How a two-helix minibinder meets a DUF4309 domain, one mutation at a time

The surface this binder covers is a mixed one: the edge of a loose N-terminal segment, a short stretch of helix with small side chains, and a strand region with greasy and aromatic residues, bordered by a positively charged loop. It belongs to a DUF4309 domain-containing protein from Niallia. Every structure and every verdict on binding below is computed, not measured in a lab.

The target sequence: MLNKKPTITTVAVLTGAILGLGATSSSPIQPAQAEEKPSMESAITNEKAAEKLNQLYNRAFIGKSISYASDFQINKTTQKEVHKALGQPMPANENSEFDIYTATMGSPGFGFSYNENGTIQQIRYFGRNVERQQDIGGVTPAVLSSKLGSADNIRFISSTGEMNYIYKTGKYEIQFVIGRDNTVSHVNLMVKE

The starting 63-residue binder: MSKFEKAEELFRRNGLTDDDAAEVLREAAEMLADDPDSEVTVRFSDGSKVIVKGKDTLEVTVQ

Predicted structure:
């Protein structure tokens, strides 16, 4: 007779605090310590990040991104058209599958991967540390949930420890990759898998 | 409609912010990456549970 036992790991979470999990976040924020009001600049930055989040999400339903890539469309715009509009990308190293246009002068960076037929497969948005109207670095899982609701899928990226929050947007999907600092690292747009 | 909606509501009921809940899920995912055939149970003082499974794509169940 074979003994089949699944491994079960139990984590206890006390009401109002995280004490038995994630020692790196052992300092809970109490309302009484909220005398530190958010700065005017911080509150404005969070609103701009949320607006950018909504723009990315809404345009994902038609397979398009934002900013200077706003006219490009998944499965339709070709690599030649991207190069004509944006110029030469960063020199590809041998392992890169993406054309990379780095952030400059406060403008966001973008990455493009391509299908075998030369049309765009994926648009990646690197809108961190850029102009505040373009910056999504302040987006957290709480902001995602508040604005977009629950993710349709959550994937763990074991190589980086990042969490990928995936939203289905019609026949496309938009993915918010949450870095170890619990903020959006980059945003991927592609056809739904 | 999302499979995560009930879990998120349970975390909030037990006083966790959505950011706290995201950190709990990430830690559960790290444990599952080390032992993909296992499951992680998040137990609250009121006796309710969130069970997390999956290697890459997470699955959650509220009890």
């Amino acid at each position: 007779m074979l003994n089949k036992k699944p491994t079960i790991t139990t984590v206890a979470v006390l009401t109002g605090a995280i004490l038995g999990l994630g020692a790196t976040s052992s300092s809970p924020i109490q309302p009484a310590q909220a005398e530190e009001k958010p700065s005017m600049e911080s509150a404005i930055t969070n609103e701009k990040a949320a607006e950018k989040l909504n723009q990315l999400y809404n345009r994902a339903f038609i397979g398009k991104s934002i900013s200077y890539a706003s006219d490009f469309q998944i499965n339709k715009t070709t690599q030649k058209e991207v190069h004509k509009a944006l110029g030469q990308p960063m020199p590809a190293n041998e392992n890169s599958e993406f054309d990379i246009y780095t952030a400059t002068m406060g403008s966001p960076g973008f990455g493009f991967s391509y299908n075998e037929n030369g049309t765009i497969q994926q648009i990646r948005y690197f809108g961190r540390n850029v102009e505040r109207q373009q910056d999504i670095g302040g987006v957290t899982p709480a902001v995602l949930s508040s604005k977009l609701g629950s993710a349709d899928n959550i994937r763990f990226i074991s190589s980086t420890g990042e969490m990928n929050y995936i939203y289905k947007t019609g026949k496309y999907e938009i993915q918010f990759v949450i870095g170890r600092d619990n903020t959006v690292s980059h945003v991927n747009l592609m056809v739904k898998e | 409609m999302s499979k995560f909606e009930k879990a998120e509501e349970l975390f909030r009921r037990n006083g966790l912010t959505d950011d706290d809940a995201a950190e709990v899920l990430r830690e559960a995912a790290e444990m599952l990456a080390d032992d993909p055939d296992s499951e992680v149970t998040v137990r609250f003082s009121d006796g309710s549970k969130v069970i997390v499974k999956g290697k890459d794509t997470l699955e959650v169940t509220v009890q």

The binder has two helices followed by a strand. At the start, helix 1 reaches target residues Ser145, Ser150, Asn153 and Ile154. Helix 2 runs past Pro141, Ala142, Phe156, Met163 and Arg180. The strand pairs with the target's N-terminal segment around Thr9 to Val13, and a loop near the binder's C-terminus pairs with Ile154 and Phe156. Each candidate changes the incumbent, the best design so far.

The first candidate carries Arg43 to Thr and Asp56 to Gly. Arg43, in the strand, packs against target Thr10 and pairs through its backbone with Val11 and Val13. Asp56, in the C-terminal loop, pairs with Phe156 through its backbone alone. Arg43 to Thr with Asp56 to Gly, and predicted binding to the target: upward. Both mutations are carried forward. Thr43 makes only light contact with Thr9, Thr10 and Leu14, while Gly56 keeps the pairing with Phe156. The pose shifts, and binder residues Asp35, Ser38 and Glu39 lose their contacts with Thr7, so the contacts don't explain the gain.

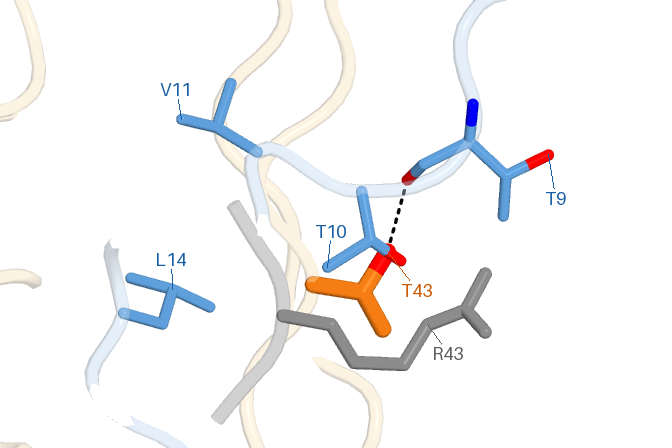
Arg43 to Thr in close-up, with the old side chain in gray, the new one in orange and target residues Thr9, Thr10, Val11 and Leu14 in blue. These views use one predicted model apiece and draw its polar contacts as dashes; some don't hold up in repeat predictions, and the text doesn't count them.

Next come Ala28 to Gly and Glu30 to Gln, both in helix 2. Ala28 has no steady target contact; Glu30 packs on Phe156 and forms a salt bridge with Arg180. When the pair is introduced into the incumbent, predicted binding declines sharply. The model no longer settles on a pose it trusts, so there are no new contacts to read. Glycine is a poor helix former, which may contribute, but the two mutations can't be separated here.

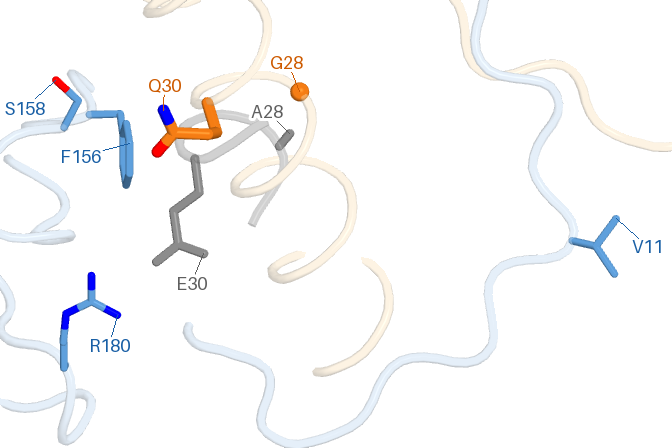
Glu30 to Gln and Ala28 to Gly, shown with target residues Val11, Phe156, Ser158 and Arg180.

Val42 to Ile is a small change in the strand, where Val42 packs on target Leu14. The target bound by this variant is predicted to associate more readily than with the incumbent, and Ile42 is kept. Yet Ile42 has no steady contact in the shifted pose, and Glu8 no longer packs on Ser150. The benefit may lie in the binder's own fold, since isoleucine suits strands well; the interface doesn't show it.

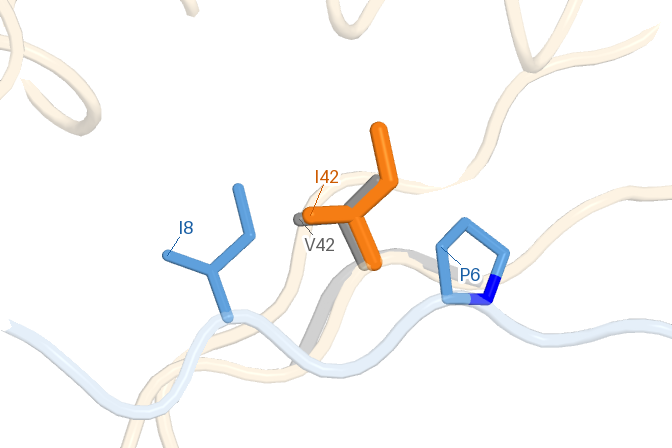
Val42 to Ile, with the old binder laid onto the new pose, near target residues Pro6 and Ile8.

The next candidate pairs Gly15 to Leu, in the loop between the helices, with Val40 to Ile in the strand. Neither original residue steadily touches the target. With both in place, the binder is predicted to fall far short of the incumbent. The new side chains find no steady contact either, and the backbone of Asp19 loses its hydrogen bond to Asn182. Leucine lacks glycine's backbone freedom, which could distort the turn, though Val40 changed too.

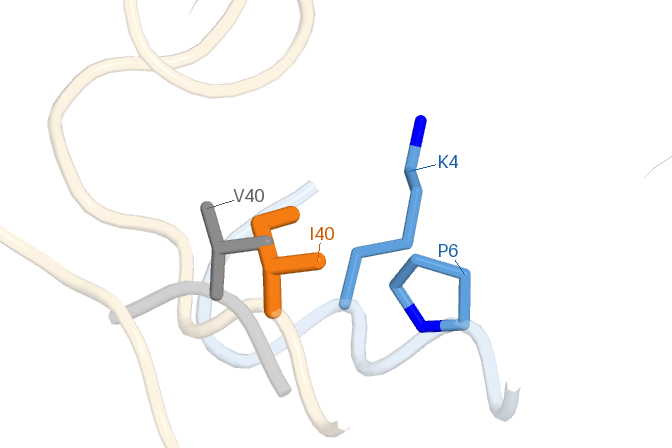
Val40 to Ile, with target residues Lys4 and Pro6.

Thr41 to Val also sits in the strand, at a position with no steady target contact in the incumbent. The predicted outcome for engagement of the target is essentially no change, so Thr41 stays. Val41 lightly touches Thr9, Thr10 and Val11, and Glu8 packs on Ser150 again as the pose shifts. These small differences seem to carry little weight.

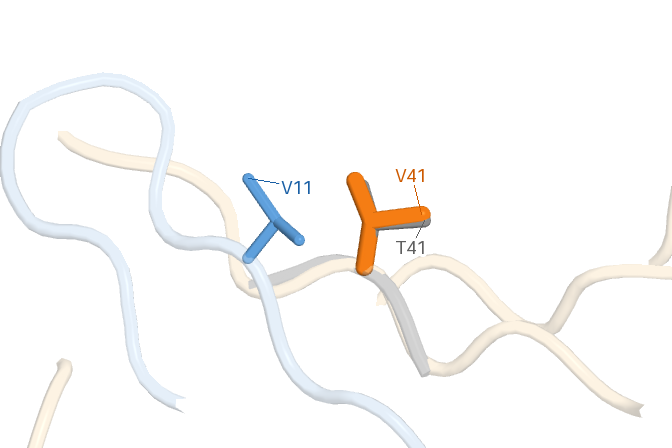
Thr41 to Val, with the old binder laid onto the new pose, near target residue Val11.

Glu5 to Pro and Leu58 to Glu come together. Glu5, in helix 1, makes slight contact with Ser150. Leu58, in the C-terminal loop, packs on Ile154 and pairs with it through the backbone. The double mutation is expected to weaken binding severely, and the model finds no dependable pose. A charged side chain is a poor match for greasy Ile154, but the proline in helix 1 may share the blame.

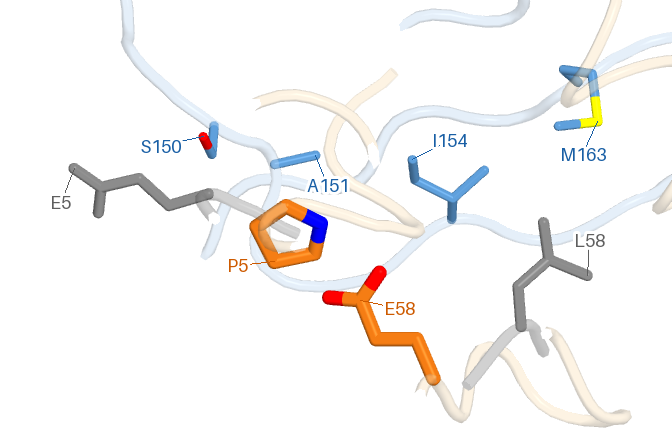
Leu58 to Glu and Glu5 to Pro, laid onto the earlier design's pose, with target residues Ser150, Ala151, Ile154 and Met163.

Three mutations follow: Glu8 to Arg, Leu16 to Tyr and Asp19 to Asn. Glu8 hydrogen-bonds to Ser150, and Leu16 touches nothing steadily. Asp19, in helix 2, hydrogen-bonds to Thr140 and to the backbone of Ala142, packs on Ala142, and uses its own backbone to bond to Asn182. For this trio, predicted binding to the target: upward, and all three are carried forward. Arg8 now bonds to and packs on Ser145, replacing Arg12's bond there. Asn19 keeps every contact Asp19 had, plausibly because it is polar and almost the same size. Tyr16 still has no steady contact. Elsewhere, Glu5 bonds to Ser150, Asp18 bonds to Ser145 and Met31 packs on Ile8. No single mutation can claim the gain.

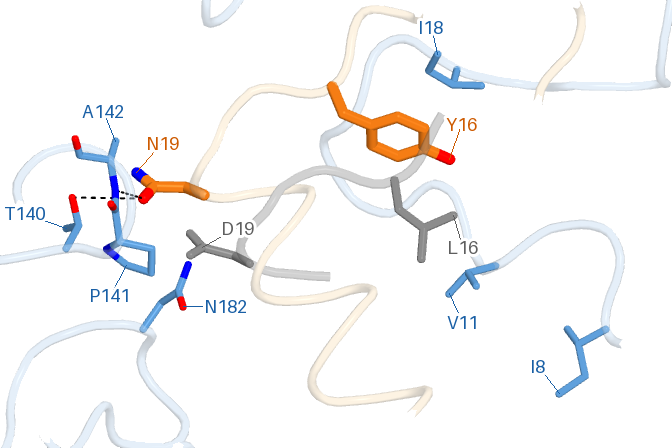
Asp19 to Asn and Leu16 to Tyr, with target residues Ile8, Val11, Ile18, Thr140, Pro141, Ala142 and Asn182.

Another trio is Asp18 to Ser, Leu25 to Met and Gly56 to Tyr. Asp18 packs on Ala142 and bonds to Ser145, Leu25 lightly touches Ile154 and Met163, and Gly56 pairs with Phe156 through its backbone. When these enter the incumbent, predicted binding declines steeply, with no reliable pose. Tyrosine's bulk may be hard to fit at position 56, but the trio hides which change matters most.

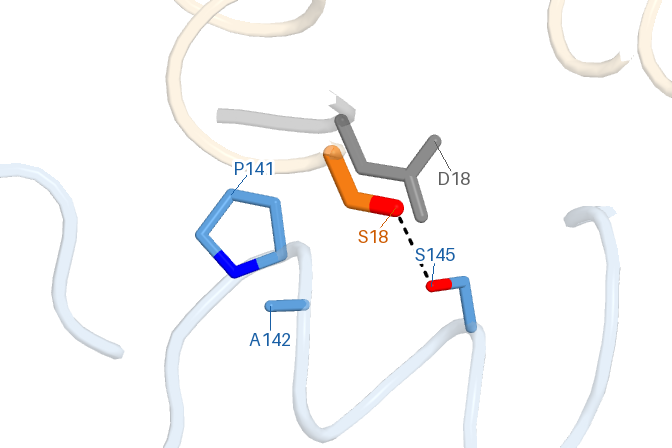
Asp18 to Ser, with target residues Pro141, Ala142 and Ser145.

Arg26 to Tyr stands alone. Arg26, in helix 2, packs on Met163 and lies close to Arg180, a neighbor of like charge. The target bound by this variant is predicted to associate far less readily than with the incumbent, and the pose can't be trusted. Removing the charge clash evidently doesn't pay; a rigid aromatic ring may not replace arginine's long, flexible chain beside Met163.

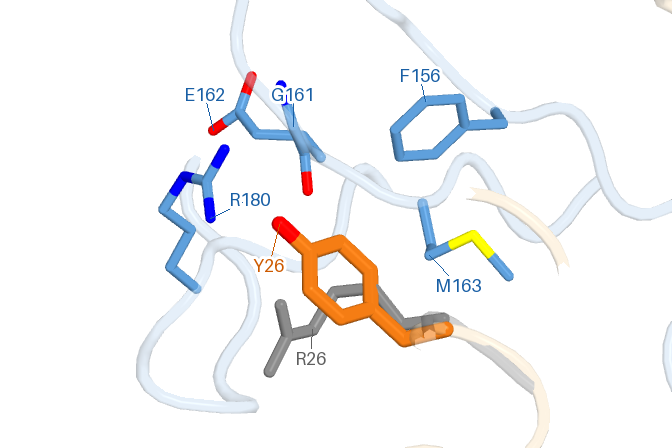
Arg26 to Tyr, laid onto the earlier design's pose, with target residues Phe156, Gly161, Glu162, Met163 and Arg180.

Asn19 to Tyr tests the residue that bonds to Thr140, Ala142 and Asn182. With it in place, the binder is predicted to do far worse than the incumbent. Tyr19 packs on target Lys37 instead, and all of Asn19's contacts are gone. Ser2 loses its bond to the backbone of Ala151, and Asp18 its bond to Ser145. Arg26 gains bonds to the backbones of Gly161 and Gly179, which don't make up for it. The ring is probably too large for the site.

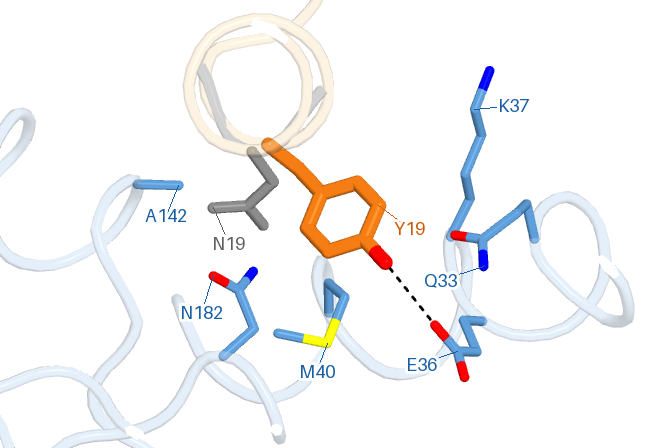
Asn19 to Tyr, with the old binder laid onto the new pose, near target residues Gln33, Glu36, Lys37, Met40, Ala142 and Asn182.

Ser2 to Val and Asn19 to Ser are tried together. Ser2, at the N-terminus, packs on Ser150 and bonds to the backbone of Ala151; Asn19's contacts are those just described. The predicted outcome for target engagement is a heavy loss. Val2 has no steady contact, as might be expected of a side chain that can't hydrogen-bond, and Ser19 only grazes Glu35 and Ala142. Arg8 and Asp18 both lose their bonds to Ser145.

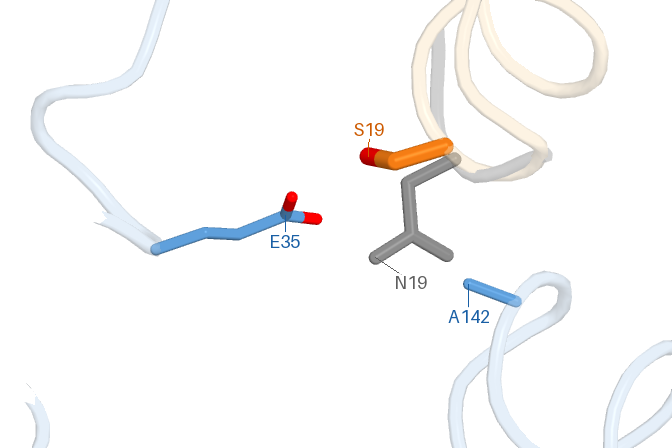
Asn19 to Ser in the double mutant, with the old binder laid onto the new pose, near target residues Glu35 and Ala142.

Asn19 to Ser is then tried by itself, against the same Asn19 contacts. It is expected to weaken binding, though not as drastically as the pair did, which suggests that Ser2 to Val adds harm of its own. Ser19 makes only faint contact with Ala142, and Ser2 and Asp18 again lose their bonds. Serine is polar but shorter, so it may not reach what asparagine reaches.

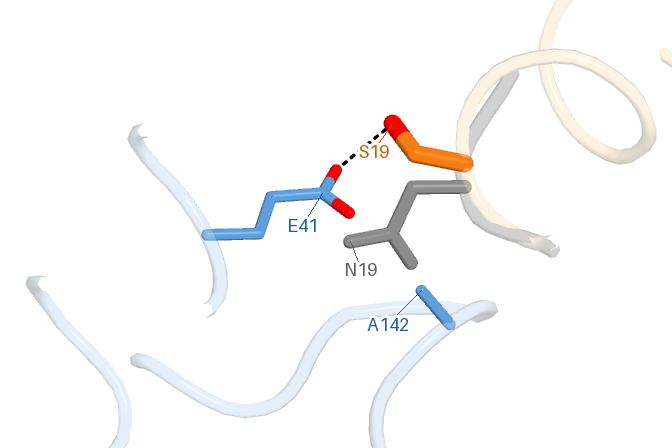
Asn19 to Ser as a single mutation, with the old binder laid onto the new pose, near target residues Glu41 and Ala142.

The next candidate combines Ala29 to Phe, Thr41 to Leu and Ser45 to Ile. Ala29, in helix 2, packs on Phe156 and Met163; Thr41 lightly touches Thr7, Ile8 and Thr9; Ser45 touches nothing steadily. For this trio, predicted binding to the target: sharply downward, with no credible pose. Phenylalanine may be too big where small Ala29 sits against two large target residues, but the mutations aren't separated.

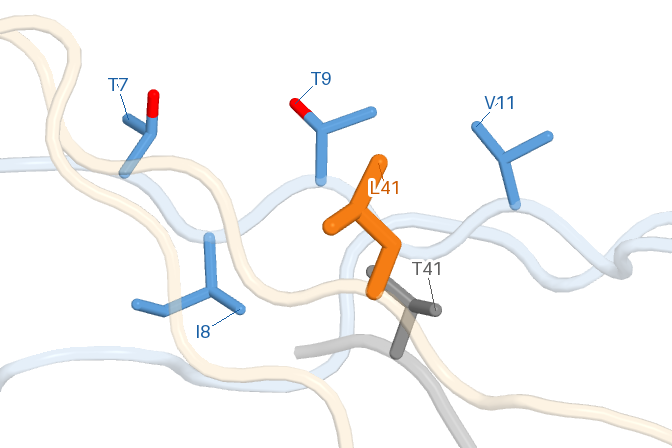
Thr41 to Leu, with target residues Thr7, Ile8, Thr9 and Val11.

Asp20 to Val changes a helix 2 residue with no steady target contact. When it is introduced into the incumbent, predicted binding holds about steady, and Asp20 is retained. Val20 has no steady contact either, and Met31 stops packing on Ile8. The position probably has little direct say in binding.

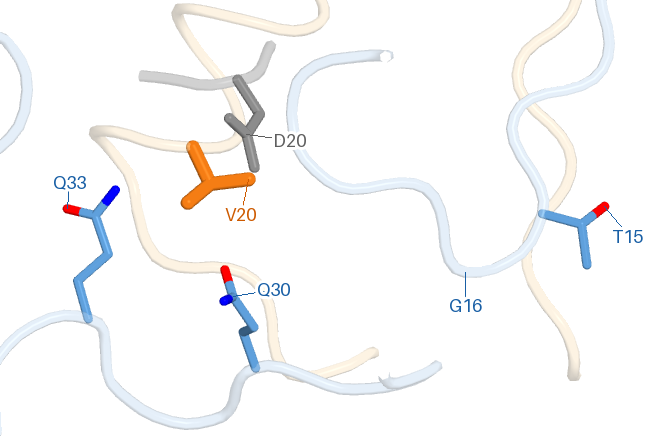
Asp20 to Val, with target residues Thr15, Gly16, Gln30 and Gln33.

Leu58 to Tyr returns to the loop residue that packs on and pairs with Ile154, this time alone. The target bound by this variant is predicted to associate far less readily than with the incumbent, and no firm pose emerges. Tyrosine is larger and carries a polar group, so it may not fit against Ile154 as leucine does.

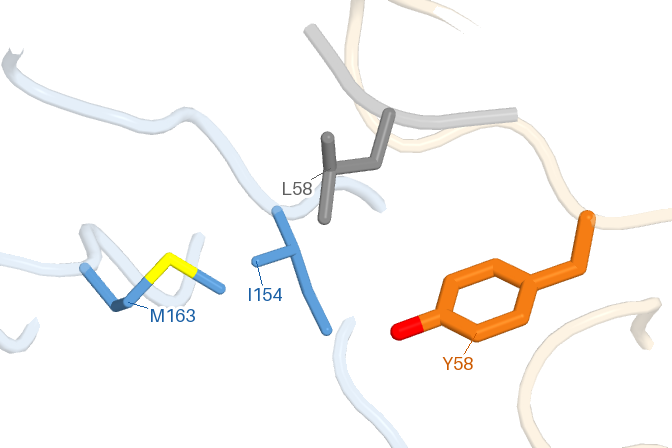
Leu58 to Tyr, laid onto the earlier design's pose, with target residues Ile154 and Met163.

Glu23 to Leu and Glu30 to Met both trade charge for grease in helix 2. Glu23 packs on Asn182; Glu30 packs on Phe156 and forms the salt bridge with Arg180. With both in place, the binder is predicted to roughly match the incumbent, so neither is adopted. Leu23 still packs on Asn182, and Met30 still packs on Phe156 without the salt bridge. Arg26 gains a bond to the backbone of Gly161, while Ser2 loses its bond to Ala151. Retained packing may offset the lost charge pairing.

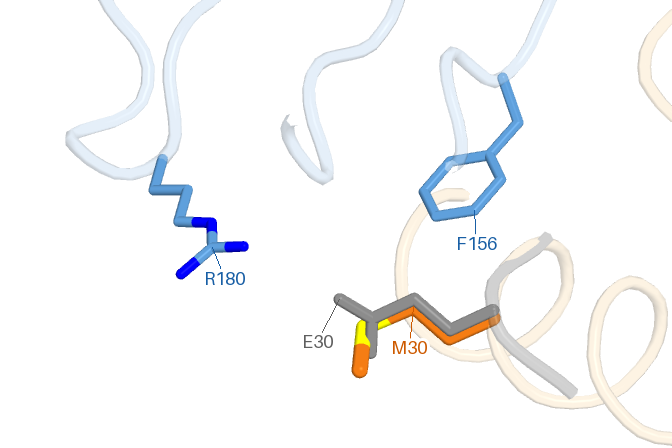
Glu30 to Met, with target residues Phe156 and Arg180.

Asp18 to Asn, Ala22 to Trp and Arg26 to Tyr arrive together. Asp18 packs on Ala142 and bonds to Ser145, Ala22 packs on Pro141, and Arg26 packs on Met163. The predicted outcome for engagement of the target is a severe loss, again without a trustworthy pose. Arg26 to Tyr did similar damage alone, so it may account for much of this; what the other two contribute stays open.

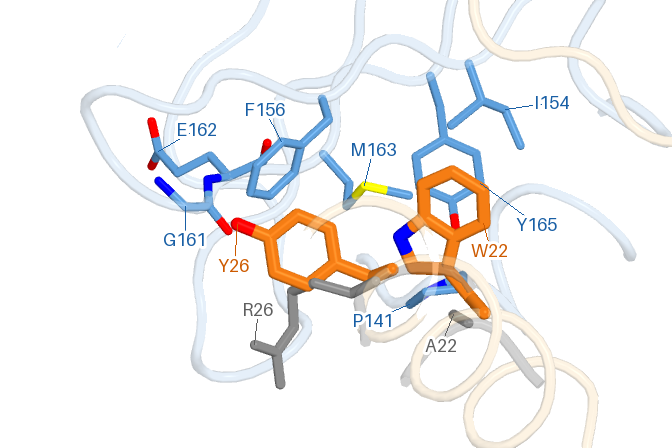
Ala22 to Trp and Arg26 to Tyr, laid onto the earlier design's pose, with target residues Pro141, Ile154, Phe156, Gly161, Glu162, Met163 and Tyr165.

That was the last trial. The best design is the one that emerged from the Glu8, Leu16 and Asp19 trio, and it is predicted to bind far better than the start. It carries six mutations: Glu8 to Arg, Leu16 to Tyr, Asp19 to Asn, Val42 to Ile, Arg43 to Thr and Asp56 to Gly.

The final binder: MSKFEKARELFRRNGYTDNDAAEVLREAAEMLADDPDSEVTITFSDGSKVIVKGKGTLEVTVQ

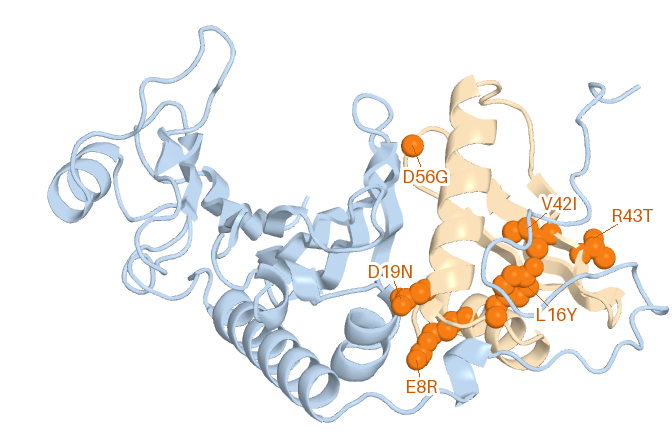
The whole final complex, with the target in pale blue, the binder in pale orange and the side chains that differ from the start as orange spheres.

What does this target want from a binder? The predictions favor a compact, polar side chain at position 19, long enough to bond to Thr140 and the backbone of Ala142: asparagine serves, serine appears too short and tyrosine too large. They favor leucine at 58 against Ile154, where tyrosine fails alone and glutamate fails alongside another change. They favor arginine over tyrosine at 26, beside Met163, despite nearby Arg180. Ser2 looks worth keeping for its bond to the backbone of Ala151.

Other lessons are softer, because mutations came together. Small residues at 22 and 29, against Pro141 and the Phe156 and Met163 pair, look safer than large aromatic ones. Glycine at 56 suits a spot that works through its backbone, and tyrosine there is suspect. Arginine at 8 and aspartate at 18 both bond to Ser145 in the best design. Position 30 seems to need packing on Phe156 more than it needs its charge. In the strand, isoleucine at 42 is favored for reasons the contacts don't reveal. Above all, the predictions advise against bulk where helix 2 lies close to the target, and against disturbing Gly15 or the helix backbone without testing each change alone.